# Shaping a nanobody against a Butyrivibrio YARHG domain

The target is a YARHG domain-containing protein from Butyrivibrio, and the sequence used may be just one domain of it.

Target sequence: MTEADLMWLSAQELTYARNEIYARHGFIFKSDELNEYFGSKSWYYPNPEFDGTLYGIEKSNALFIKDYQEKYNLQYKPN

The binder is a 122-residue nanobody (VHH).

Starting sequence: QVQLVESGGGLVQPGGSLRLSCAASGFSINFYAMGWYRQAPGKQRELVARFEPPDDEDYADSVKGRFTISGDNAKNTVYLQMNSLKPEDTAVYYCNAEAFIRGSGRRYENYWGQGTQVTVSS

This is the structural model for those sequences.
Amino acid sequence: MTEADLMWLSAQELTYARNEIYARHGFIFKSDELNEYFGSKSWYYPNPEFDGTLYGIEKSNALFIKDYQEKYNLQYKPN
Amino acid sequence: QVQLVESGGGLVQPGGSLRLSCAASGFSINFYAMGWYRQAPGKQRELVARFEPPDDEDYADSVKGRFTISGDNAKNTVYLQMNSLKPEDTAVYYCNAEAFIRGSGRRYENYWGQGTQVTVSS
């Protein structure tokens, strides 16, 4: 993943892209906004056993997006 | 039985560093929003740092860039690294755990430790 992959995304889109990595493992979010967004996806299956721990490339990608958001002040807090 | 035990407080000179620890038992810290709050004499308890799963961190403006919250899942322990300490940081520091449970219904669990004193001598 590079900054070119992210440079056209809004703060909200970056937050959704980062959280999708967790959602594809079935992460159950506290945020109602994220639960509504990902709950509408046909590929989303809630998994109460998933604690949010990522490994390998998924961990690297989530951290890259988070670091990019901090570097350019692109934080978005879903409700 | 849920328990949060803080440690690592003490007396330190301005500009110094301390690391607070919060050892948790009776639950896994991975499933909880973990946080540090502080209360100085005569003041209300205030948020210092909070980790909101899965990867979000929030800091009080007064501590940003100086304090860092972190966790060690193997030890079931949350830390607060405090650098560049100021007399204004003098307070009792409390660990907090909050769970939002989504099963057949929604409920919140909220737990507090006993606190550890941090004193920054002027």
């Amino acid at each position: 993943m590079t900054e070119a992959d992210l440079m056209w995304l809004s703060a909200q889109e970056l937050t959704y892209a980062r959280n999708e990595i967790y959602a594809r493992h079935g992460f159950i979010f506290k945020s109602d906004e994220l639960n509504e967004y990902f709950g509408s996806k046909s590929w989303y299956y809630p998994n109460p056993e998933f604690d949010g721990t990522l490994y390998g490339i998924e961990k690297s990608n989530a951290l890259f997006i988070k670091d990019y958001q901090e570097k350019y002040n692109l934080q978005y807090k879903p409700n | 039985q849920v328990q949060l035990v803080e440690s690592g407080g003490g007396l330190v000179q301005p500009g110094g560093s301390l690391r607070l620890s919060c050892a948790a038992s009776g639950f896994s810290i991975n499933f909880y929003a973990m946080g540090w709050y502080r209360q100085a004499p005569g003041k209300q308890r205030e948020l210092v740092a909070r980790f909101e799963p899965p990867d979000d961190e929030d800091y009080a403006d007064s501590v940003k860039g100086r304090f860092t919250i972190s966790g060690d899942n193997a030890k079931n322990t949350v830390y607060l690294q405090m650098n560049s300490l100021k007399p204004e940081d003098t307070a009792v520091y409390y660990c907090n755990a909050e769970a939002f449970i989504r099963g057949s219904g929604r409920r919140y669990e909220n737990y507090w430790g006993q606190g550890t004193q941090v004193t920054v001598s002027s």

Residues are numbered sequentially along each chain, without antibody numbering. The target site combines helical residues, including Arg18, Tyr22, Asp32, Asn35 and Lys66, with loops carrying Phe27 to Ser31, Pro46, Glu49 to Gly52, and Lys77. Nothing here is measured: every structure and every effect on binding is predicted.

## Candidate 1: Ala33Glu/Gly103Arg

Neither Ala33 in CDR1 nor Gly103 in CDR3 holds a steady contact with the target. Following Ala33Glu/Gly103Arg, the target is predicted to be bound better than by the starting design, so this becomes the running best.

Glu33 packs against target Lys30 and forms a salt bridge with it. The binder's Glu98 loses its bridge to that lysine, but an unfavorable approach by binder Arg50 also disappears. Arg103 lies against target Phe27 and hydrogen-bonds to the backbone of Phe50. Both longer side chains reach the target, and either could explain the gain.

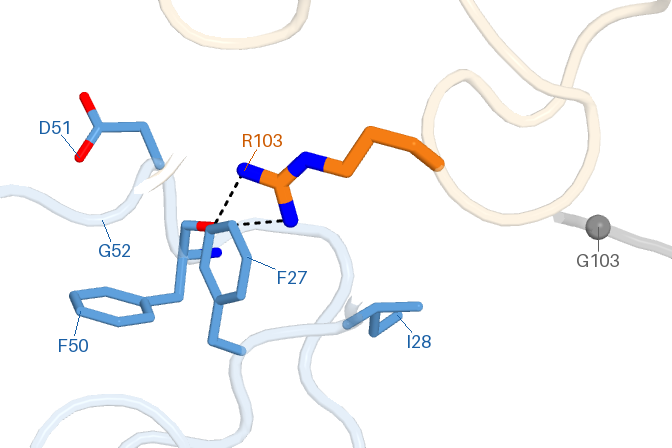
Gly103Arg near target Phe27 and Phe50, with the old residue gray, the new one orange and the target blue. Dashes in these pictures mark polar contacts in a single prediction; a bond that most other predictions lack is treated as absent in the text.

## Candidate 2: Asp56Glu/Glu57Arg

In CDR2, Asp56 pairs with target Arg18 and Glu57 with target Lys66. In terms of binding the target, Asp56Glu/Glu57Arg is expected to make the binder far inferior to the running best, and it is dropped.

No reliable binding mode emerges. Putting a positive charge opposite the lysine is the obvious suspect, although the longer acid at 56 may contribute.

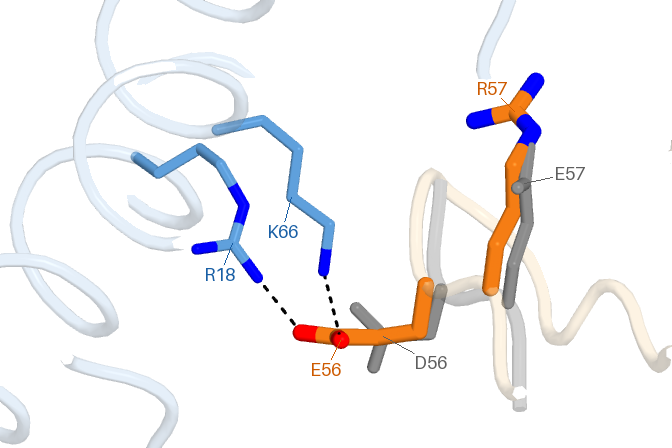
Asp56Glu/Glu57Arg with target Arg18 and Lys66.

## Candidate 3: Phe100Leu

Phe100 in CDR3 rests against target Lys30. Introducing Phe100Leu lowers predicted binding, so phenylalanine stays.

Leucine still rests on the lysine, while binder Asp56 switches its salt bridge from target Arg18 to Lys77. These contacts offer no clear explanation for the loss.

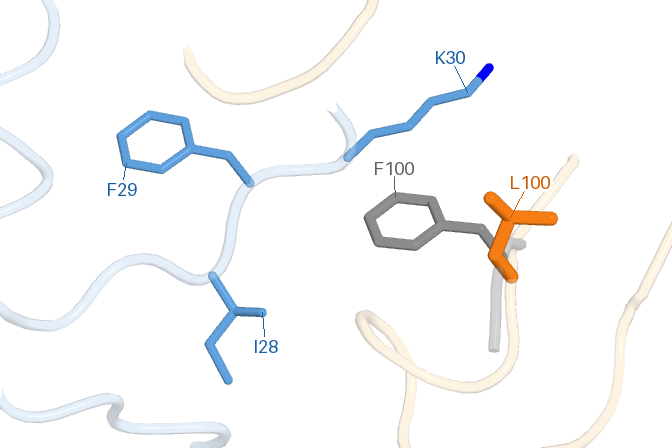
Phe100Leu beside target Ile28, Phe29 and Lys30.

## Candidate 4: Glu52Trp/Asp56Pro

In CDR2, Glu52 lies against target Lys30, and Asp56 bridges to target Arg18. For Glu52Trp/Asp56Pro the computed verdict is strongly detrimental, and the running best stands.

The complex cannot be modelled with confidence. Two acids leave a basic patch, a bulky indole arrives, and proline restricts the loop's backbone; any of these could be responsible.

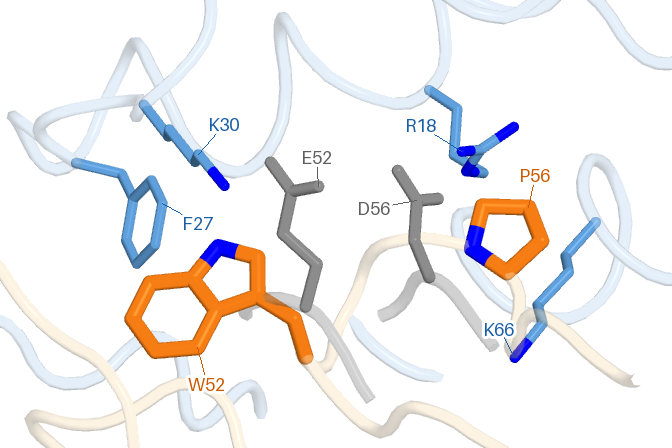
Glu52Trp/Asp56Pro overlaid on the earlier pose, with target Arg18, Phe27, Lys30 and Lys66.

## Candidate 5: Phe31Tyr/Glu33Asp

In CDR1, Phe31 covers target Glu49, Phe50 and Asp51, while Glu33 both packs and pairs with target Lys30. When Phe31Tyr/Glu33Asp is introduced into the running best, modelled binding is weakened, so neither mutation is kept.

Tyr31 retains only Asp51. The shorter Asp33 keeps the salt bridge without the packing, and binder Arg103 comes off target Phe27. Conservative as both mutations look, together they seem to loosen the fit.

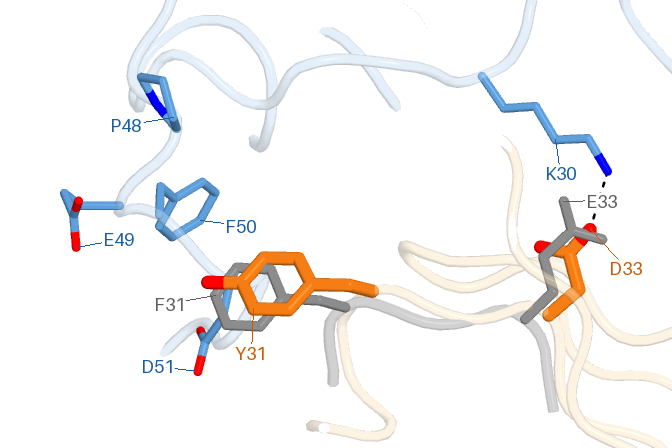
Phe31Tyr/Glu33Asp with target Lys30 and the loop from Pro48 to Asp51.

## Candidate 6: Asp55His/Arg102Asn/Arg103Lys

Asp55 in CDR2 nestles against target Arg18 and Tyr22, with a salt bridge to the former and hydrogen bonds to the latter and, through backbone, to Lys66. In CDR3, Arg102 engages target Ile28, Asp32 and the Lys30 backbone, and Arg103 meets target Phe27 and the Phe50 backbone. Following these three mutations, the target is predicted to be bound far worse than by the running best, and all are discarded.

There is no trustworthy pose. With both loops disturbed at once, no single mutation can be blamed.

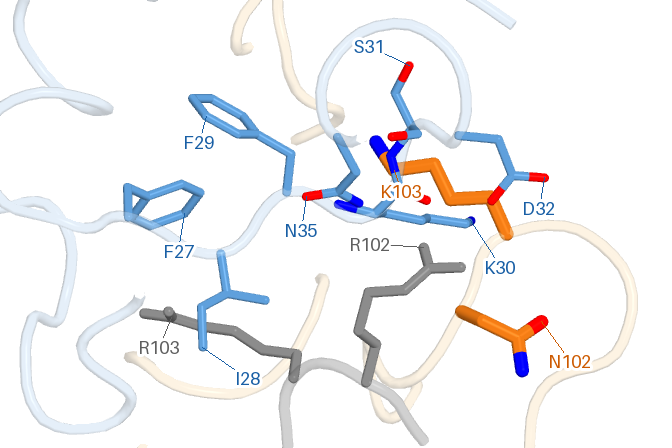
Arg102Asn/Arg103Lys overlaid on the earlier pose, along target Phe27 to Asp32 and Asn35.

## Candidate 7: Asp55Tyr

Here Asp55, with its links to target Arg18, Tyr22 and Lys66, is changed alone. In terms of predicted binding, Asp55Tyr makes the binder far inferior to the running best, so aspartate remains.

The model finds no convincing placement. Tyrosine cannot form the salt bridge, and its ring is probably too large for a spot that suits a small carboxylate.

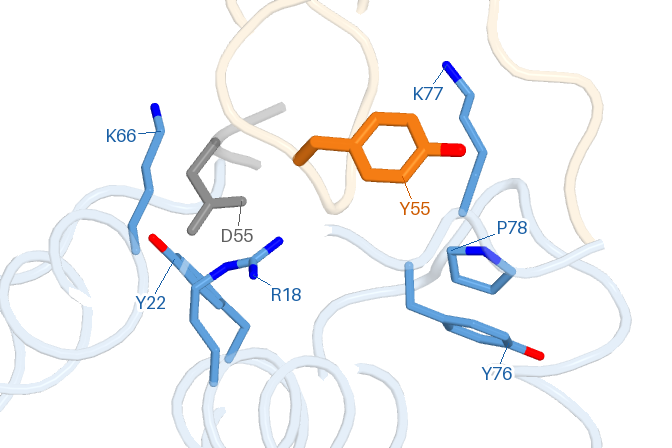
Asp55Tyr overlaid on the earlier pose, near target Arg18, Tyr22 and Lys66.

## Candidate 8: Pro53Arg/Asp56Gln/Ile101Tyr

In CDR2, Pro53 only grazes target Phe27 and Asp56 bridges to target Arg18; Ile101 in CDR3 has no lasting contact. Introducing Pro53Arg/Asp56Gln/Ile101Tyr raises predicted binding, and all three enter the running best.

Arg53 lies against Phe27 and hydrogen-bonds to the backbone of target Asp51. Gln56 merely brushes target Arg18 and Lys66, and Tyr101 makes no steady contact. Elsewhere, binder Arg103 leaves Phe27, Glu33 stops packing on target Lys30, and Arg50 again approaches that lysine. Arg53 is the plausible source of the gain, though it is not tested alone. The salt bridge at 56 is apparently dispensable here.

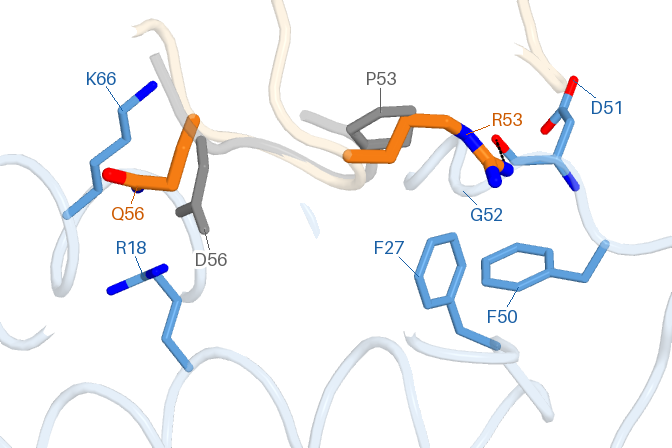
Pro53Arg/Asp56Gln with target Arg18, Phe27, Asp51 and Lys66.

## Candidate 9: Phe100Ser

Phe100 is the CDR3 ring seen earlier against target Lys30. For Phe100Ser the computed verdict is inconsequential, and the running best is unchanged.

Serine makes no steady contact, and binder Glu33 loses its bridge to Lys30. Neither interaction seems essential in this background, so the earlier loss with leucine is hard to attribute to a need for an aromatic ring.

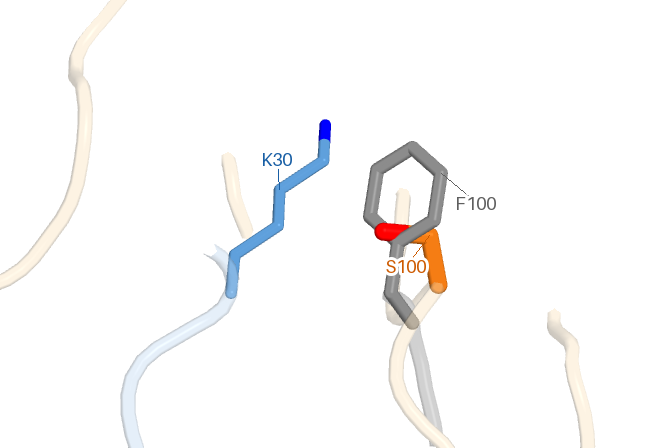
Phe100Ser beside target Lys30.

## Candidate 10: Asp55Arg

Asp55 still ties CDR2 to target Arg18, Tyr22 and Lys66. When Asp55Arg is introduced into the running best, predicted binding is severely weakened, and the mutation is rejected.

No dependable pose results. Arginine would face the like charge of Arg18, but neutral tyrosine fares badly too, so the common cause is probably loss of the compact acid.

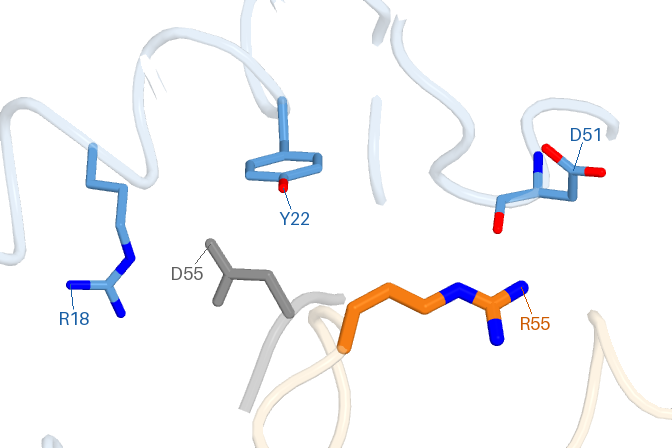
Asp55Arg overlaid on the earlier pose, with target Arg18, Tyr22 and Asp51.

## Candidate 11: Arg106Gly

Arg106 in CDR3 has no steady partner on the target. Following Arg106Gly, the target is expected to be bound better than by the running best, so glycine is carried forward.

Gly106 has no partner either, but binder Arg102 regains its hydrogen bond to the target's Lys30 backbone and now lies against Asn35. The effect looks indirect: glycine may let the loop settle more favorably.

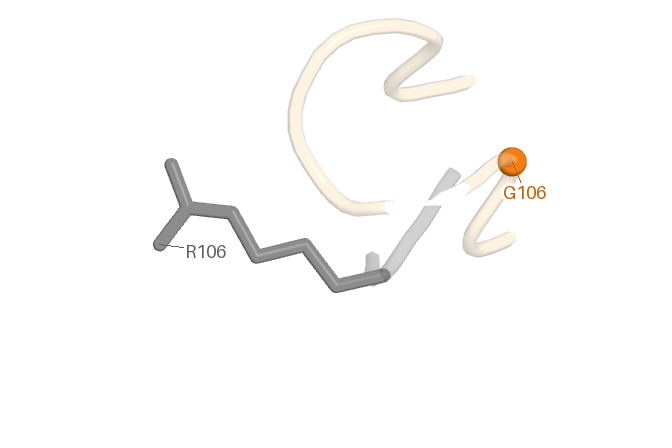
Arg106Gly, with no target residue near enough to be drawn.

## Candidate 12: Ser28Thr/Arg103Tyr

Ser28 in CDR1 makes no stable contact, and Arg103 in CDR3 now only skims target Ile28 and Pro46. In terms of binding the target, Ser28Thr/Arg103Tyr is predicted to make the binder superior to the running best, and both are kept.

Tyr103 sits against Ile28 and Pro46, while Thr28 remains unengaged. A flat ring plausibly suits this nonpolar patch better than a flexible, charged chain, though a contribution from threonine cannot be excluded.

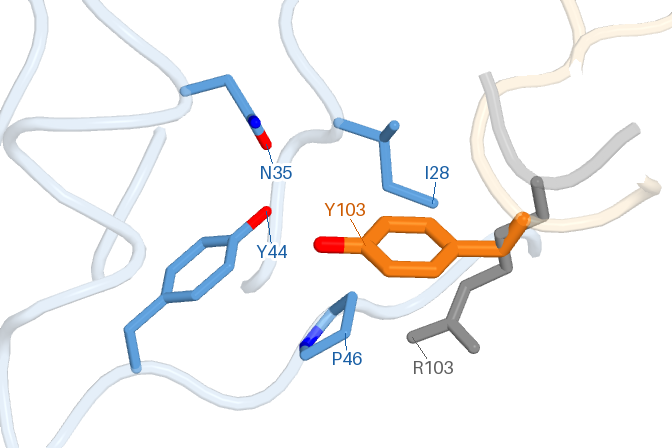
Arg103Tyr among target Ile28, Asn35, Tyr44 and Pro46.

## Candidate 13: Phe31Arg/Glu52Leu/Arg102Lys

Phe31 lies on target Glu49 and Asp51, and Glu52 now pairs with target Lys77. Arg102 hydrogen-bonds to the target backbone at Phe29 and Lys30, bridges to Asp32 and rests on Asn35. Introducing Phe31Arg/Glu52Leu/Arg102Lys sharply lowers predicted binding, and none is retained.

The model cannot place the binder reliably. Lysine keeps the charge at 102 but lacks arginine's spread of hydrogen-bond donors; losing the ring at 31 or the acid at 52 could matter just as much.

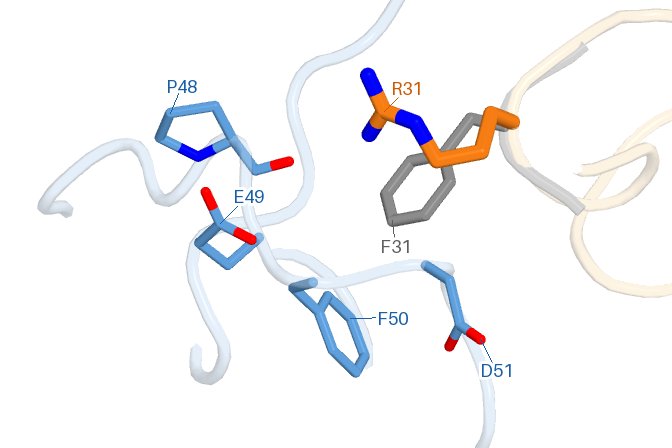
Phe31Arg overlaid on the earlier pose, by target Pro48 to Asp51.

## Candidate 14: Glu57Asp/Arg102Ser

Glu57 pairs with target Lys66, and Arg102 spans target Phe29, Lys30, Asp32 and Asn35. For Glu57Asp/Arg102Ser the computed verdict is detrimental, so the running best stays.

Asp57 scarcely reaches Lys66, and Ser102 keeps only the bond to the Phe29 backbone. Binder Phe100 gains contact with Lys30, but Glu98 loses its salt bridge there and Tyr103 leaves target Pro46. Both replacements appear too short for their partners.

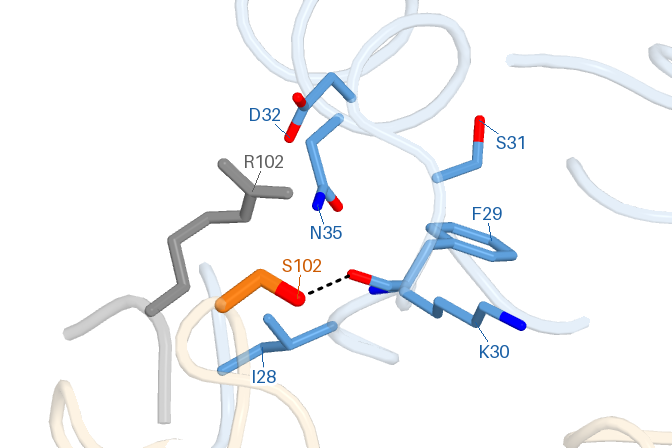
Arg102Ser beside target Ile28 to Asp32 and Asn35.

## Candidate 15: Tyr103Phe

Tyr103 rests on target Ile28 and Pro46. When Tyr103Phe is introduced into the running best, predicted binding is essentially unchanged, and tyrosine stays.

Phenylalanine makes the same contacts, suggesting that the ring does the work and the hydroxyl adds little.

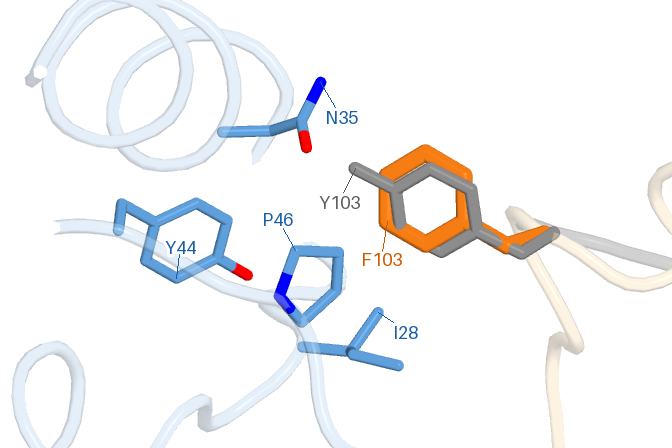
Tyr103Phe among target Ile28, Asn35, Tyr44 and Pro46.

## Candidate 16: Asp58Tyr

Asp58 in CDR2 forms a salt bridge with target Lys77. Following Asp58Tyr, the target is predicted to be bound far worse than by the running best, so aspartate is retained.

No credible pose is found. The lost charge pair, the added bulk or both could be responsible.

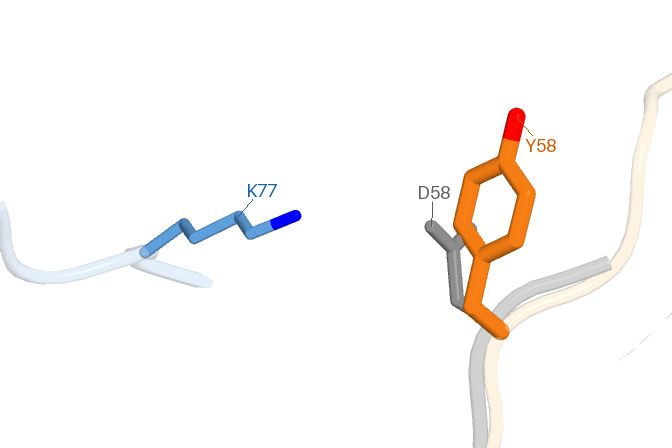
Asp58Tyr overlaid on the earlier pose, beside target Lys77.

## Candidate 17: Phe31Ser/Tyr103Gln

Phe31 covers target Glu49 and Asp51, and Tyr103 covers target Ile28 and Pro46. In terms of modelled binding, Phe31Ser/Tyr103Gln makes the binder inferior to the running best, and it is set aside.

Ser31 makes only glancing contact with Asp51, while Gln103 keeps Ile28 but loses Pro46. Trading both rings for smaller polar groups probably buries less surface.

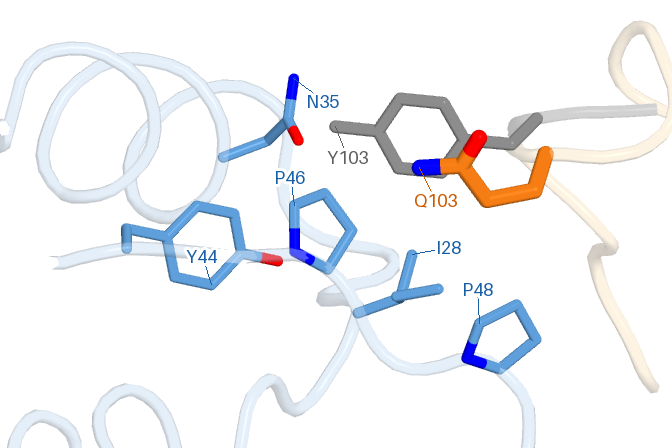
Tyr103Gln with target Ile28, Tyr44, Pro46 and Pro48.

## Candidate 18: Phe31His/Arg102Val

Phe31 sits on target Glu49 and Asp51, and Arg102 holds the target's Phe29 and Lys30 backbone along with Asp32 and Asn35. Introducing Phe31His/Arg102Val greatly lowers predicted binding, and neither is adopted.

The binding mode becomes uncertain. Valine's side chain can supply neither hydrogen bonds nor a salt bridge, and the more polar histidine may add to the loss.

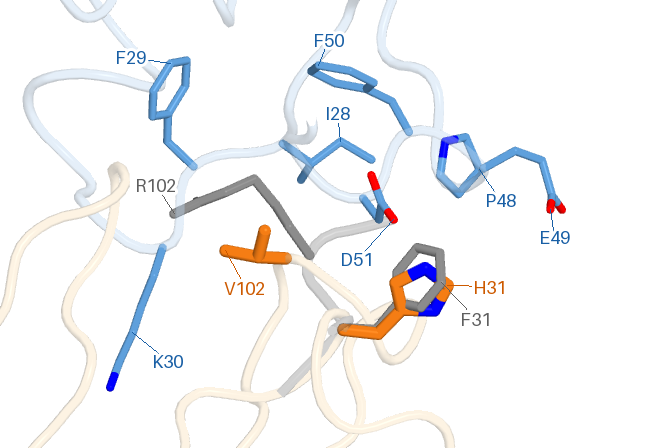
Phe31His/Arg102Val overlaid on the earlier pose, with target Ile28 to Lys30 and Pro48 to Asp51.

## The overall best

Candidate 12 is the best design, with a confidently modelled interface and far better predicted binding than the start. It carries Ser28Thr/Ala33Glu/Pro53Arg/Asp56Gln/Ile101Tyr/Gly103Tyr/Arg106Gly.

Final sequence: QVQLVESGGGLVQPGGSLRLSCAASGFTINFYEMGWYRQAPGKQRELVARFERPDQEDYADSVKGRFTISGDNAKNTVYLQMNSLKPEDTAVYYCNAEAFYRYSGGRYENYWGQGTQVTVSS

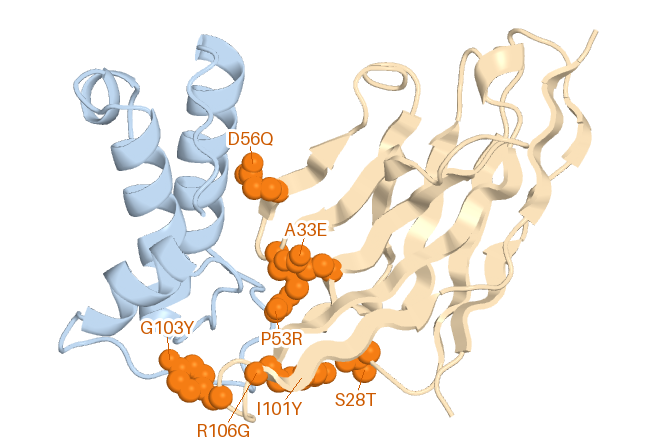
The final complex, with the target pale blue, the binder pale orange and side chains that differ from the start as orange spheres.

## What this target wants

The predictions favor an acidic CDR2 facing the target's basic residues. Single mutations make the clearest case for binder Asp55, against target Arg18 and Tyr22, and Asp58, against Lys77. Glu52 and Glu57, paired with target Lys77 and Lys66, also look worth keeping, though they are only changed alongside other residues.

On similar combined evidence, the models favor binder Phe31 on the target's Glu49 to Asp51 loop, Arg53 on Phe27, and Arg102 reaching Asp32 and the nearby backbone. Position 103 suits tyrosine or phenylalanine against target Ile28 and Pro46. Binder Glu33 and Glu98 pair with target Lys30, although the Glu33 bridge seems expendable. Position 56 can do without its charge, 100 can do without its ring, and glycine at 106 helps without steady contact.

The predictions argue against bulky or positive replacements for the CDR2 acids at 52, 55, 57 and 58, against shortening side chains that just reach their partners, and against giving up Phe31 or Arg102.